# Stepwise mutation of a minibinder against a PX domain-containing protein

The target was a PX domain-containing protein from the water mould family Saprolegniaceae, and the sequence used may represent just one of its domains. Its binding site comprised an exposed β-strand, a neighbouring helix and a loop near the C-terminus.

Target sequence: MLPLLRSSLSSSEKQSLRCCVRGTSVVKRQGLFLSSLQVLYHIKVRVADEVWVSQTAMDDILQLHAQLLSIAKQHCTEFTKALSSLPCPKEPLFKKTEMLVIKGMCGELEHYLLNLVKLCERFDTPDVDLVEAQTLHFLKAAALQSSH

Starting minibinder, 79 residues: EDILIRSYFFDEDTGDLLGTVEVKRINGKYRLFYIDGDSKEEYEEPDNDDDEPYYPEITITKDGKDITIIVRVLKLKRR

This is the structural model for those sequences.
């Protein structure tokens, strides 16, 4: 496969997005009369020399995926088909704060992000650039910020 | 008193739990506790107004790996 060989030999390709899921936060949310628990996932993001950590709820990942599908459906049939086949993780209705469930969801999210990046590297069309840009915008908007 | 945030940090390569951070509000101040097995360390929060974001940032070295922990402690926006 010539593209695989060429890809593995190139040292001057564009910097790619790399993600891993390195933790979670279980956050107590207070309402006027109710409290509830929310699980936030910590995504370590690397683009070129820039590294940061984003926090996101799984529902926001689901919303991102829907936005990416909307972009892809307007432009490219093969990329659209591949993206439509990518399973998006979804939290269970119960026991979402238990460690075993949290570890499983971290793995599913990391797998999703890895495959999304691989799809964007595999195709070279303008809609891929838009999907990448939307994904980066989401991750930067979710970034934890330090005062320094 | 009540735990407001419990954060779990995993090894990027193995998935092993490296540690846990708990954030509690005690006497109007945020207290951050790092927990590793039976050990428990408290990290000082900076003084700030209740309306400002508080981002405790600590670096933990475990098994030759440095892990920077940023825990956002603020009221979440409605979405």

In the starting design, the binder's first strand paired with the target strand from Arg22 to Lys28. Each step mutated the running best, which was replaced only when a variant outperformed it. All structures and outcomes here were computed, and remain plausible predictions untested by experiment.

## Step 1: S7L, F10A and K77E

In the binder's first strand, Ser7 hydrogen-bonded to target Ser25, while Phe10 paired with the backbone of target Arg22 and lay against Gly23, Met99, Ile102 and Lys103. Binder loop residue Lys77 had no persistent contact. The variant underperformed severely in silico and could not be placed reliably on the target. Losing the ring and the hydroxyl probably weakened the strand's hold, although their effects could not be separated.

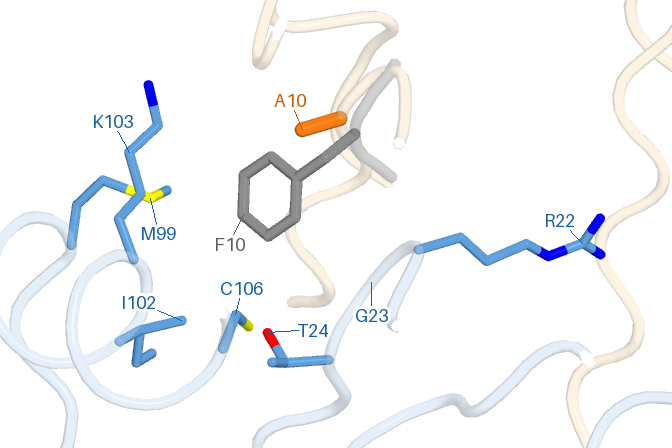
F10A overlaid on the earlier pose near target Arg22, Met99, Ile102 and Lys103, with the old side chain gray, the new one orange and target residues blue. These views use one predicted model apiece and draw its polar contacts as dashes; the discussion ignores those that don't recur across predictions.

## Step 2: T68D and L76W

Binder Thr68, in the sixth strand, formed a backbone-mediated hydrogen bond with target Arg22, and Leu76, in a loop, rested on target Arg29. Predicted affinity was essentially unchanged, so the starting design was retained. Asp68 preserved the bond, whereas Trp76 made no lasting contact, suggesting that the Arg29 contact contributed little.

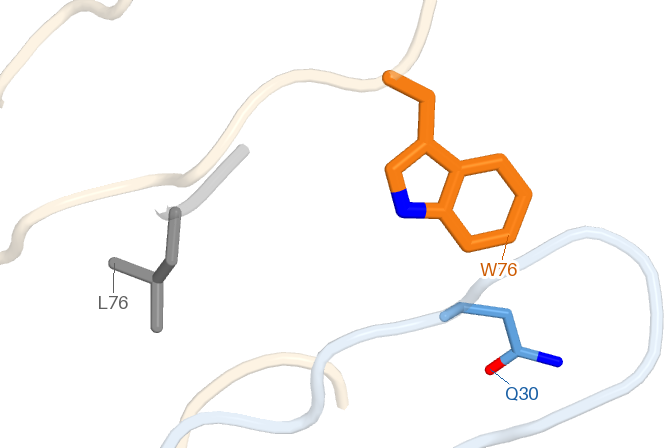
L76W near target Gln30, with the old binder overlaid on the new pose.

## Step 3: E57D and L76F

Glu57, in the binder's fifth strand, hydrogen-bonded to target Ser146, and Leu76 still touched target Arg29. This pair performed on a par with the running best in silico and was not kept. The binder shifted, and neither the shorter Asp57 nor Phe76 held a contact, so both original interactions appeared dispensable here.

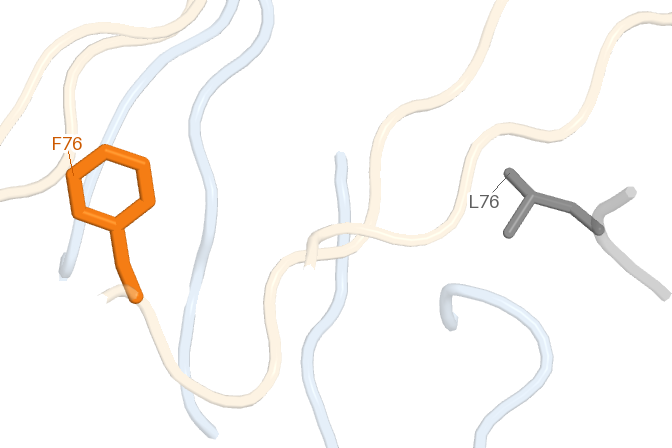
L76F, with the old binder overlaid on the new pose and no target residue near enough to draw.

## Step 4: D2P, E12Y and Y55E

All were binder loop positions: Asp2 formed a salt bridge with target Lys28, Glu12 bridged to target Lys44 and touched Cys20, and Tyr55 grazed target Gln145. Predicted affinity decreased sharply, and no dependable binding arrangement emerged. A likely cause was the removal of charge pairing at both ends of the first strand.

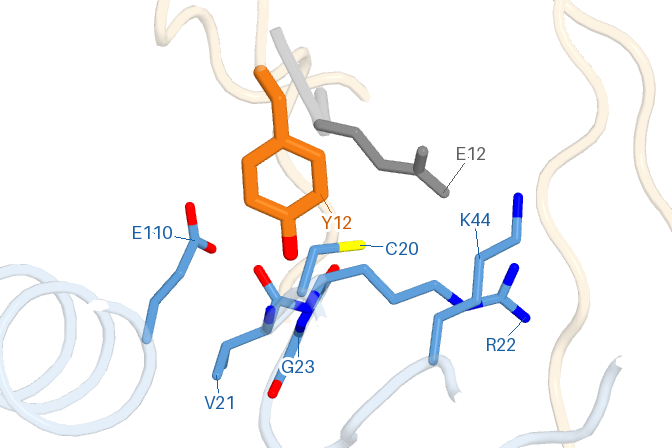
E12Y overlaid on the earlier pose beside target Cys20, Arg22 and Lys44.

## Step 5: I3M, L17F and I70V

In the binder's loops, Ile3 brushed target Lys28 and Leu17 had no regular partner, while Ile70, in the sixth strand, lay against target Leu144. The combination underperformed in silico. Met3 and Val70 kept the same partners, Phe17 reached target Met99, and binder Leu76 left Arg29. The smaller valine may have covered Leu144 less well, but the contacts offered no clear explanation.

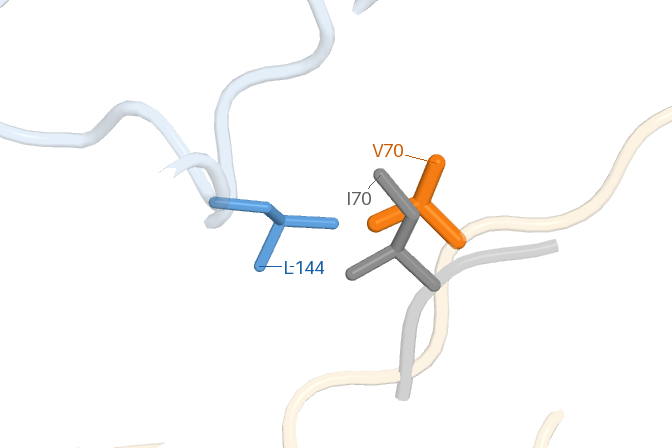
I70V beside target Leu144.

## Step 6: E12K, I70E and R79F

Binder Glu12 paired with target Lys44, Ile70 met target Leu144, and the terminal Arg79 had no stable contact. These mutations decreased predicted affinity. In a shifted pose, Lys12 lay against target Arg22, Glu70 only skimmed target Val53, and Phe79 remained unengaged. Binder Leu17 gained Met99, but Phe10 lost its packing on Arg22 and Gly23, and Leu76 left Arg29. Reversing a charge near Lys44 and placing an acid opposite a leucine were both plausible causes.

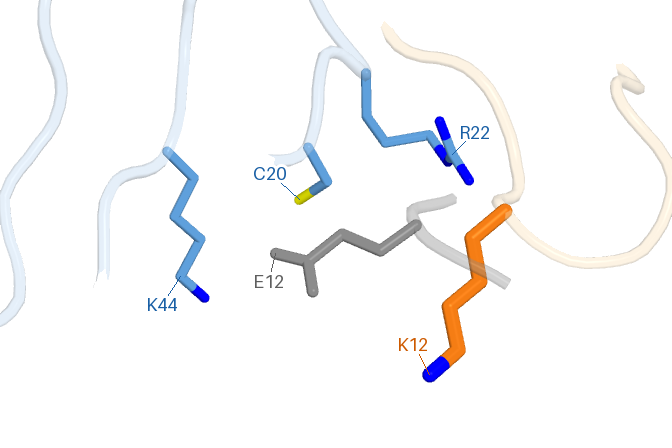
E12K with target Cys20, Arg22 and Lys44.

## Step 7: Y54W and Y55T

Within one binder loop, Tyr54 made no sustained contact and Tyr55 only just reached target Gln145. The variant outperformed the starting design in silico and became the running best. Trp54 stayed off the target, and Thr55 lightly touched Leu144 and Gln145. Binder Arg72 gained a hydrogen bond to the Leu144 backbone, while Leu76 left Arg29. The pair may have helped indirectly, by letting the target's terminal loop settle against the binder.

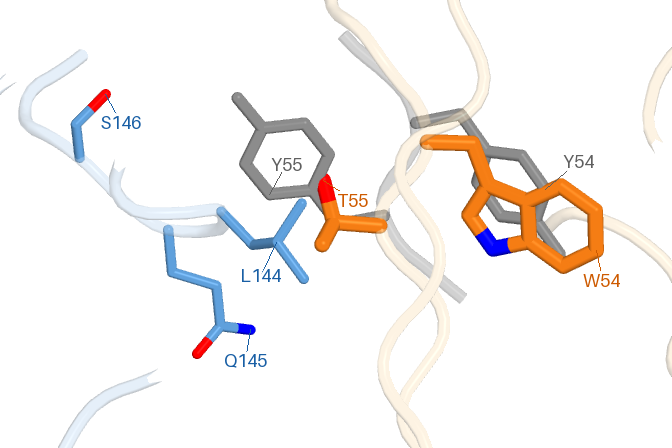
Y55T and Y54W near target Leu144, Gln145 and Ser146.

## Step 8: P53H

Pro53, in the same binder loop, had no consistent contact with the target. Predicted affinity increased, and the mutation was carried forward. His53 did not engage the target either, so contacts could not explain the gain. Removing proline's backbone constraint may have let the loop adopt a more suitable shape.

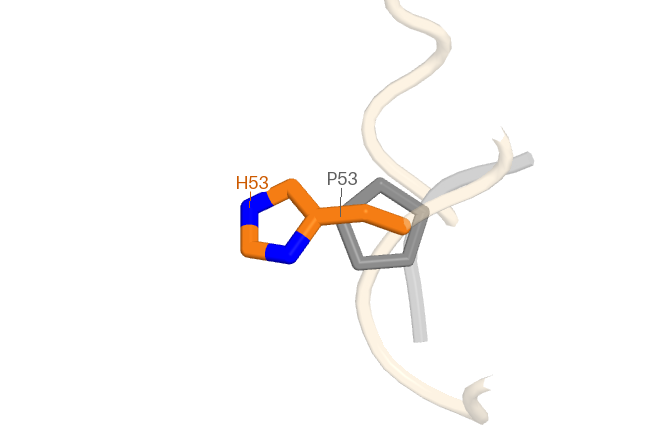
P53H, with no target residue close enough to be shown.

## Step 9: L4A, E12M and E57Q

Binder Leu4, in the first strand, paired with the backbone of target Lys28, Glu12 bridged to target Lys44, and Glu57 now hydrogen-bonded to target Gln145. The variant underperformed the running best by a wide margin in silico, and its position on the target was uncertain. Methionine could not replace the salt bridge, and alanine, a poorer strand former than leucine, may have loosened the pairing.

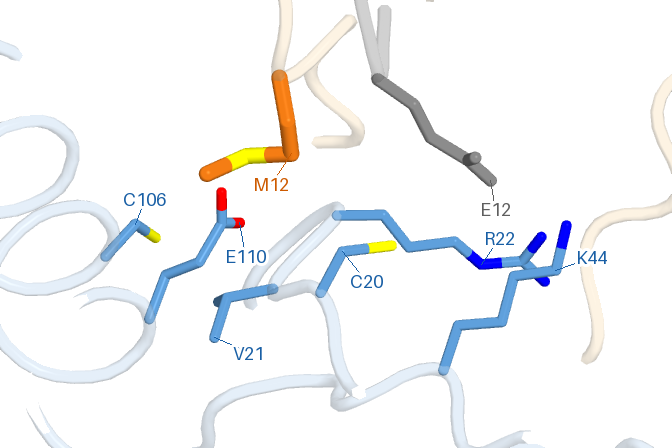
E12M overlaid on the earlier pose near target Cys20, Arg22 and Lys44.

## Step 10: I3Y, L4W and F10L

Binder Ile3 grazed target Lys28, Leu4 paired with its backbone, and Phe10 spanned the target's strand and helix. Predicted affinity decreased. Tyr3 reached target Arg29, Trp4 added packing on Val26 and Lys28, and Asp2 exchanged its salt bridge for a backbone bond with Gln30. Leu10 kept the strand contacts but traded target Met99, Ile102 and Lys103 for Cys106. Hydrogen bonds from binder Gly15 to Lys103 and Thr68 to Arg22 also disappeared. The losses around position 10 probably outweighed the new N-terminal packing.

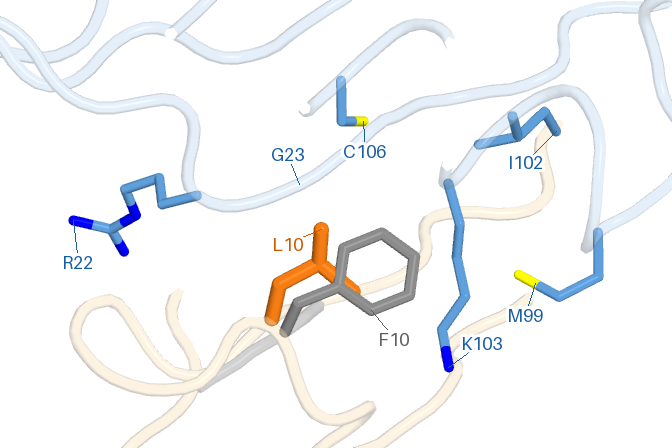
F10L among target Arg22, Gly23, Met99, Ile102, Lys103 and Cys106.

## Step 11: R6K

Arg6, in the binder's first strand, paired with the backbone of target Val26. The mutation left predicted affinity about level and was not adopted. Lys6 kept the pairing, as expected of a main-chain interaction when one long, basic side chain replaces another.

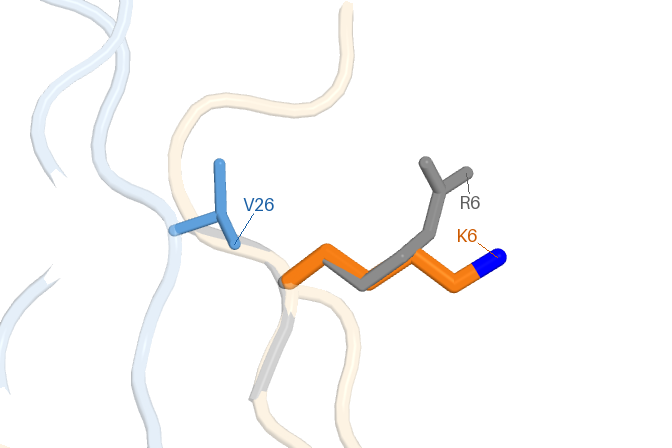
R6K opposite target Val26.

## Step 12: D2R and I3F

Binder Asp2 formed the salt bridge with target Lys28, which Ile3 touched only lightly. In silico, the pair underperformed the running best. Arg2 found no partner, and Phe3 lay against target Val26. Binder Glu12 gained a salt bridge with Arg22, and Thr55 and Glu57 engaged Ser146, but Arg72 lost its bond to Leu144. Reversing the charge beside Lys28 was a likely contributor.

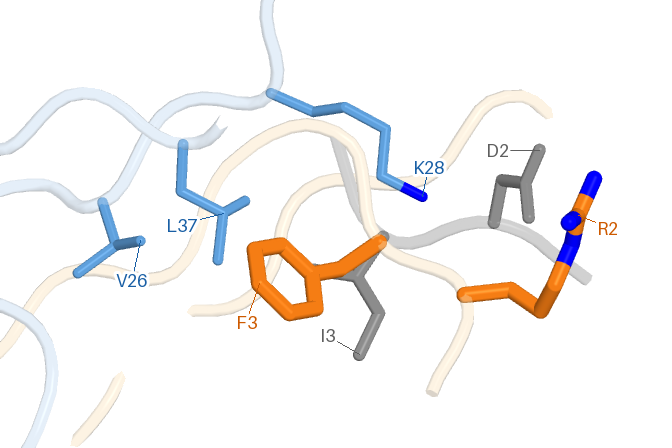
I3F and D2R near target Val26, Lys28 and Leu37.

## Step 13: Y8K and E12R

Tyr8, in the binder's first strand, paired with the backbone of target Thr24 and covered Met99 and Ile102, while Glu12 bridged to target Lys44. A large decrease in predicted affinity followed, and the complex could not be modelled with confidence. Positive charge probably suited neither the hydrophobic helix patch nor the surroundings of Lys44.

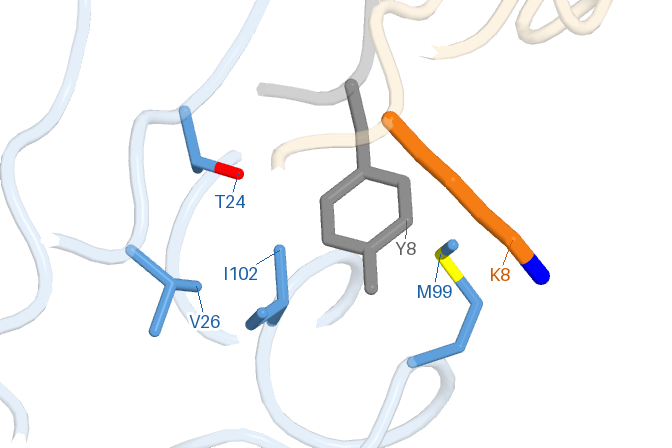
Y8K overlaid on the earlier pose near target Thr24, Val26, Met99 and Ile102.

## Step 14: L4F

Binder Leu4 met target Lys28 through backbone pairing. This single mutation underperformed in silico. Phe4 retained the pairing, and binder Thr55 gained packing on target Ser146 and hydrogen bonds with Ser147, while Arg72 lost its bond to Leu144. The bulkier ring may have subtly altered how the binder sat, although the local contacts did not explain the result.

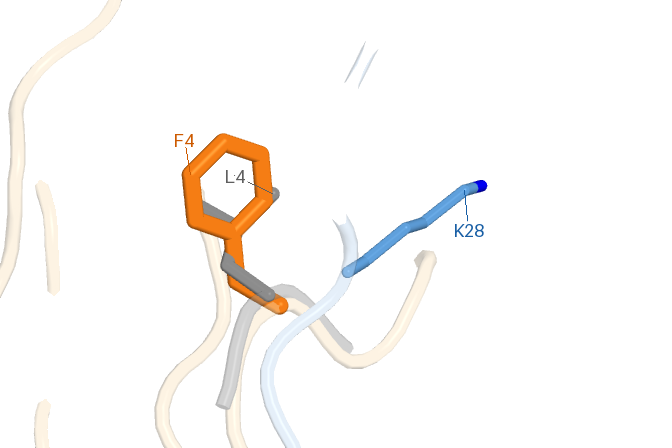
L4F beside target Lys28.

## Step 15: F10M, T55A and R72L

Binder Phe10 covered the target's strand and helix, and Thr55 now rested on target Gln145. Arg72, in a binder loop, lay against target Leu144 and hydrogen-bonded to the backbone of Ala143 and Leu144. Predicted affinity decreased steeply. The pose moved, leaving Met10 with only its backbone pairing, Ala55 without a contact and Leu72 grazing target His42. The bonds made by binder Gly15 and Thr68 were also lost. Weakening the hold on the helix and terminal loop together probably accounted for the decline.

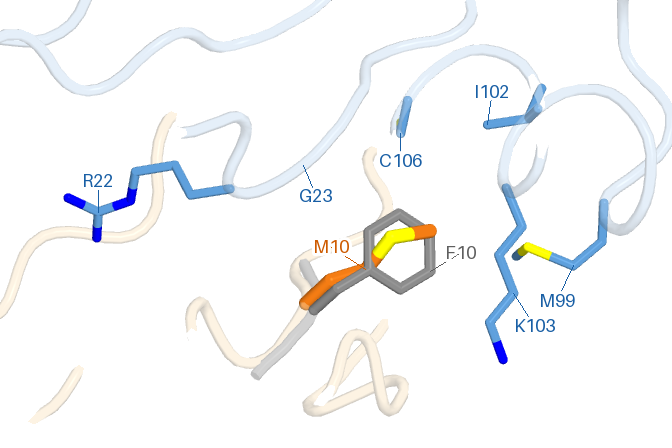
F10M with target Arg22, Gly23, Met99, Ile102 and Lys103.

## Step 16: F9Y, F10Y and G15S

In the binder's first strand, Phe9 lay against target His42 and Phe10 reached from Arg22 to the helix. Gly15, in the following loop, made a backbone-mediated bond to target Lys103. This variant outperformed the running best in silico and replaced it. Tyr9 and Ser15 kept their predecessors' contacts. Tyr10 retained Arg22, Gly23 and Lys103, gave up Met99 and Ile102, and added a hydrogen bond to target Thr24. Binder Glu57 engaged Ser146, while Tyr8 left Ile102 and Arg72 lost its bond to Leu144. Adding a hydrogen bond while keeping an aromatic ring plausibly helped, but no mutation could be credited alone.

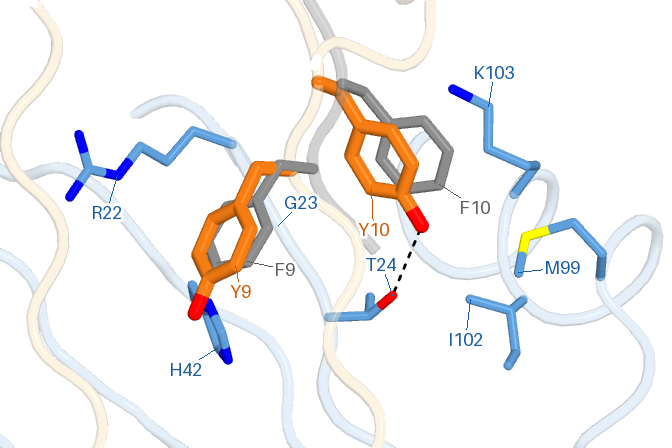
F10Y and F9Y with target Arg22, Gly23, Thr24, His42 and Lys103.

## Step 17: Y10W and R72L

Binder Tyr10 hydrogen-bonded to target Thr24 and lay against Arg22, Gly23 and Lys103. Arg72 bonded to the backbone of target Ala143 and rested on Leu144. The pair underperformed heavily in silico and was discarded. Trp10 kept the tyrosine's contacts and added target Met99 and Cys106, but Leu72 scarcely reached Leu144, and binder Glu57 lost Ser146. Because a leucine side chain cannot donate hydrogen bonds, release of the terminal loop seemed the likelier cause, though strain from the larger tryptophan could not be excluded.

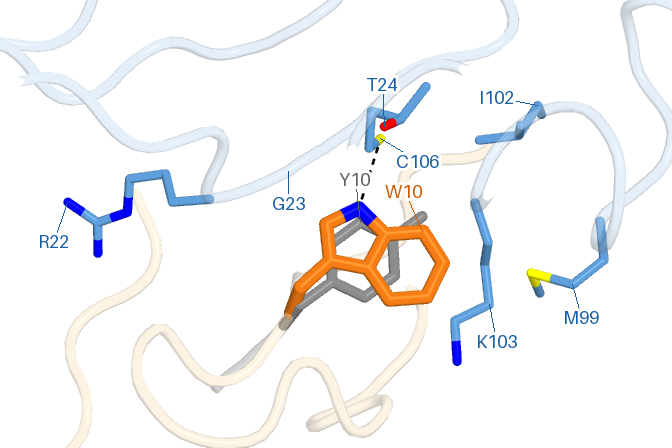
Y10W among target Arg22, Gly23, Thr24, Met99, Lys103 and Cys106.

## The final design and the target's preferences

The best design overall came from step 16 and carried F9Y, F10Y, G15S, P53H, Y54W and Y55T. It far outperformed the starting design in silico, with a confidently predicted interface.

Final sequence: EDILIRSYYYDEDTSDLLGTVEVKRINGKYRLFYIDGDSKEEYEEPDNDDDEHWTPEITITKDGKDITIIVRVLKLKRR

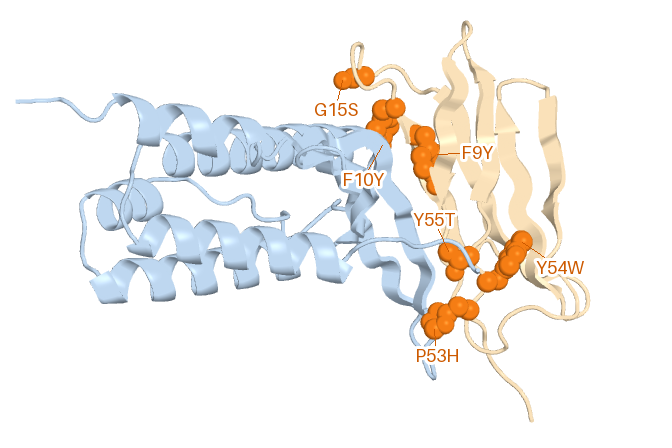
The final complex, with the target pale blue, the binder pale orange and side chains that differ from the start as orange spheres.

The predictions favored a binder strand paired through positions 4, 6, 8 and 10 with target Lys28, Val26, Thr24 and Arg22. Along it, the best design placed Ile5 on target Val27, Ser7 at Ser25, and aromatic rings at position 8 against Met99 and position 9 against His42. Position 10 fared best as tyrosine, which combined packing with a bond to Thr24. Acidic residues at binder positions 2 and 12 complemented target Lys28 and Lys44. At the target's terminal loop, the predictions favored hydrophobic Ile70 against Leu144 and hydrogen-bonding Arg72 at the Ala143 backbone, with His53, Trp54 and Thr55 probably helping indirectly.

Conservative changes at binder positions 6 and 57, and substitutions at 68 and 76, were tolerated. The predictions disfavored phenylalanine at position 4. They also argued against removing the acids at 2 and 12, losing the rings at 8 and 10, placing an acid at 70 or putting leucine at 72, although these changes were only ever tested alongside other mutations.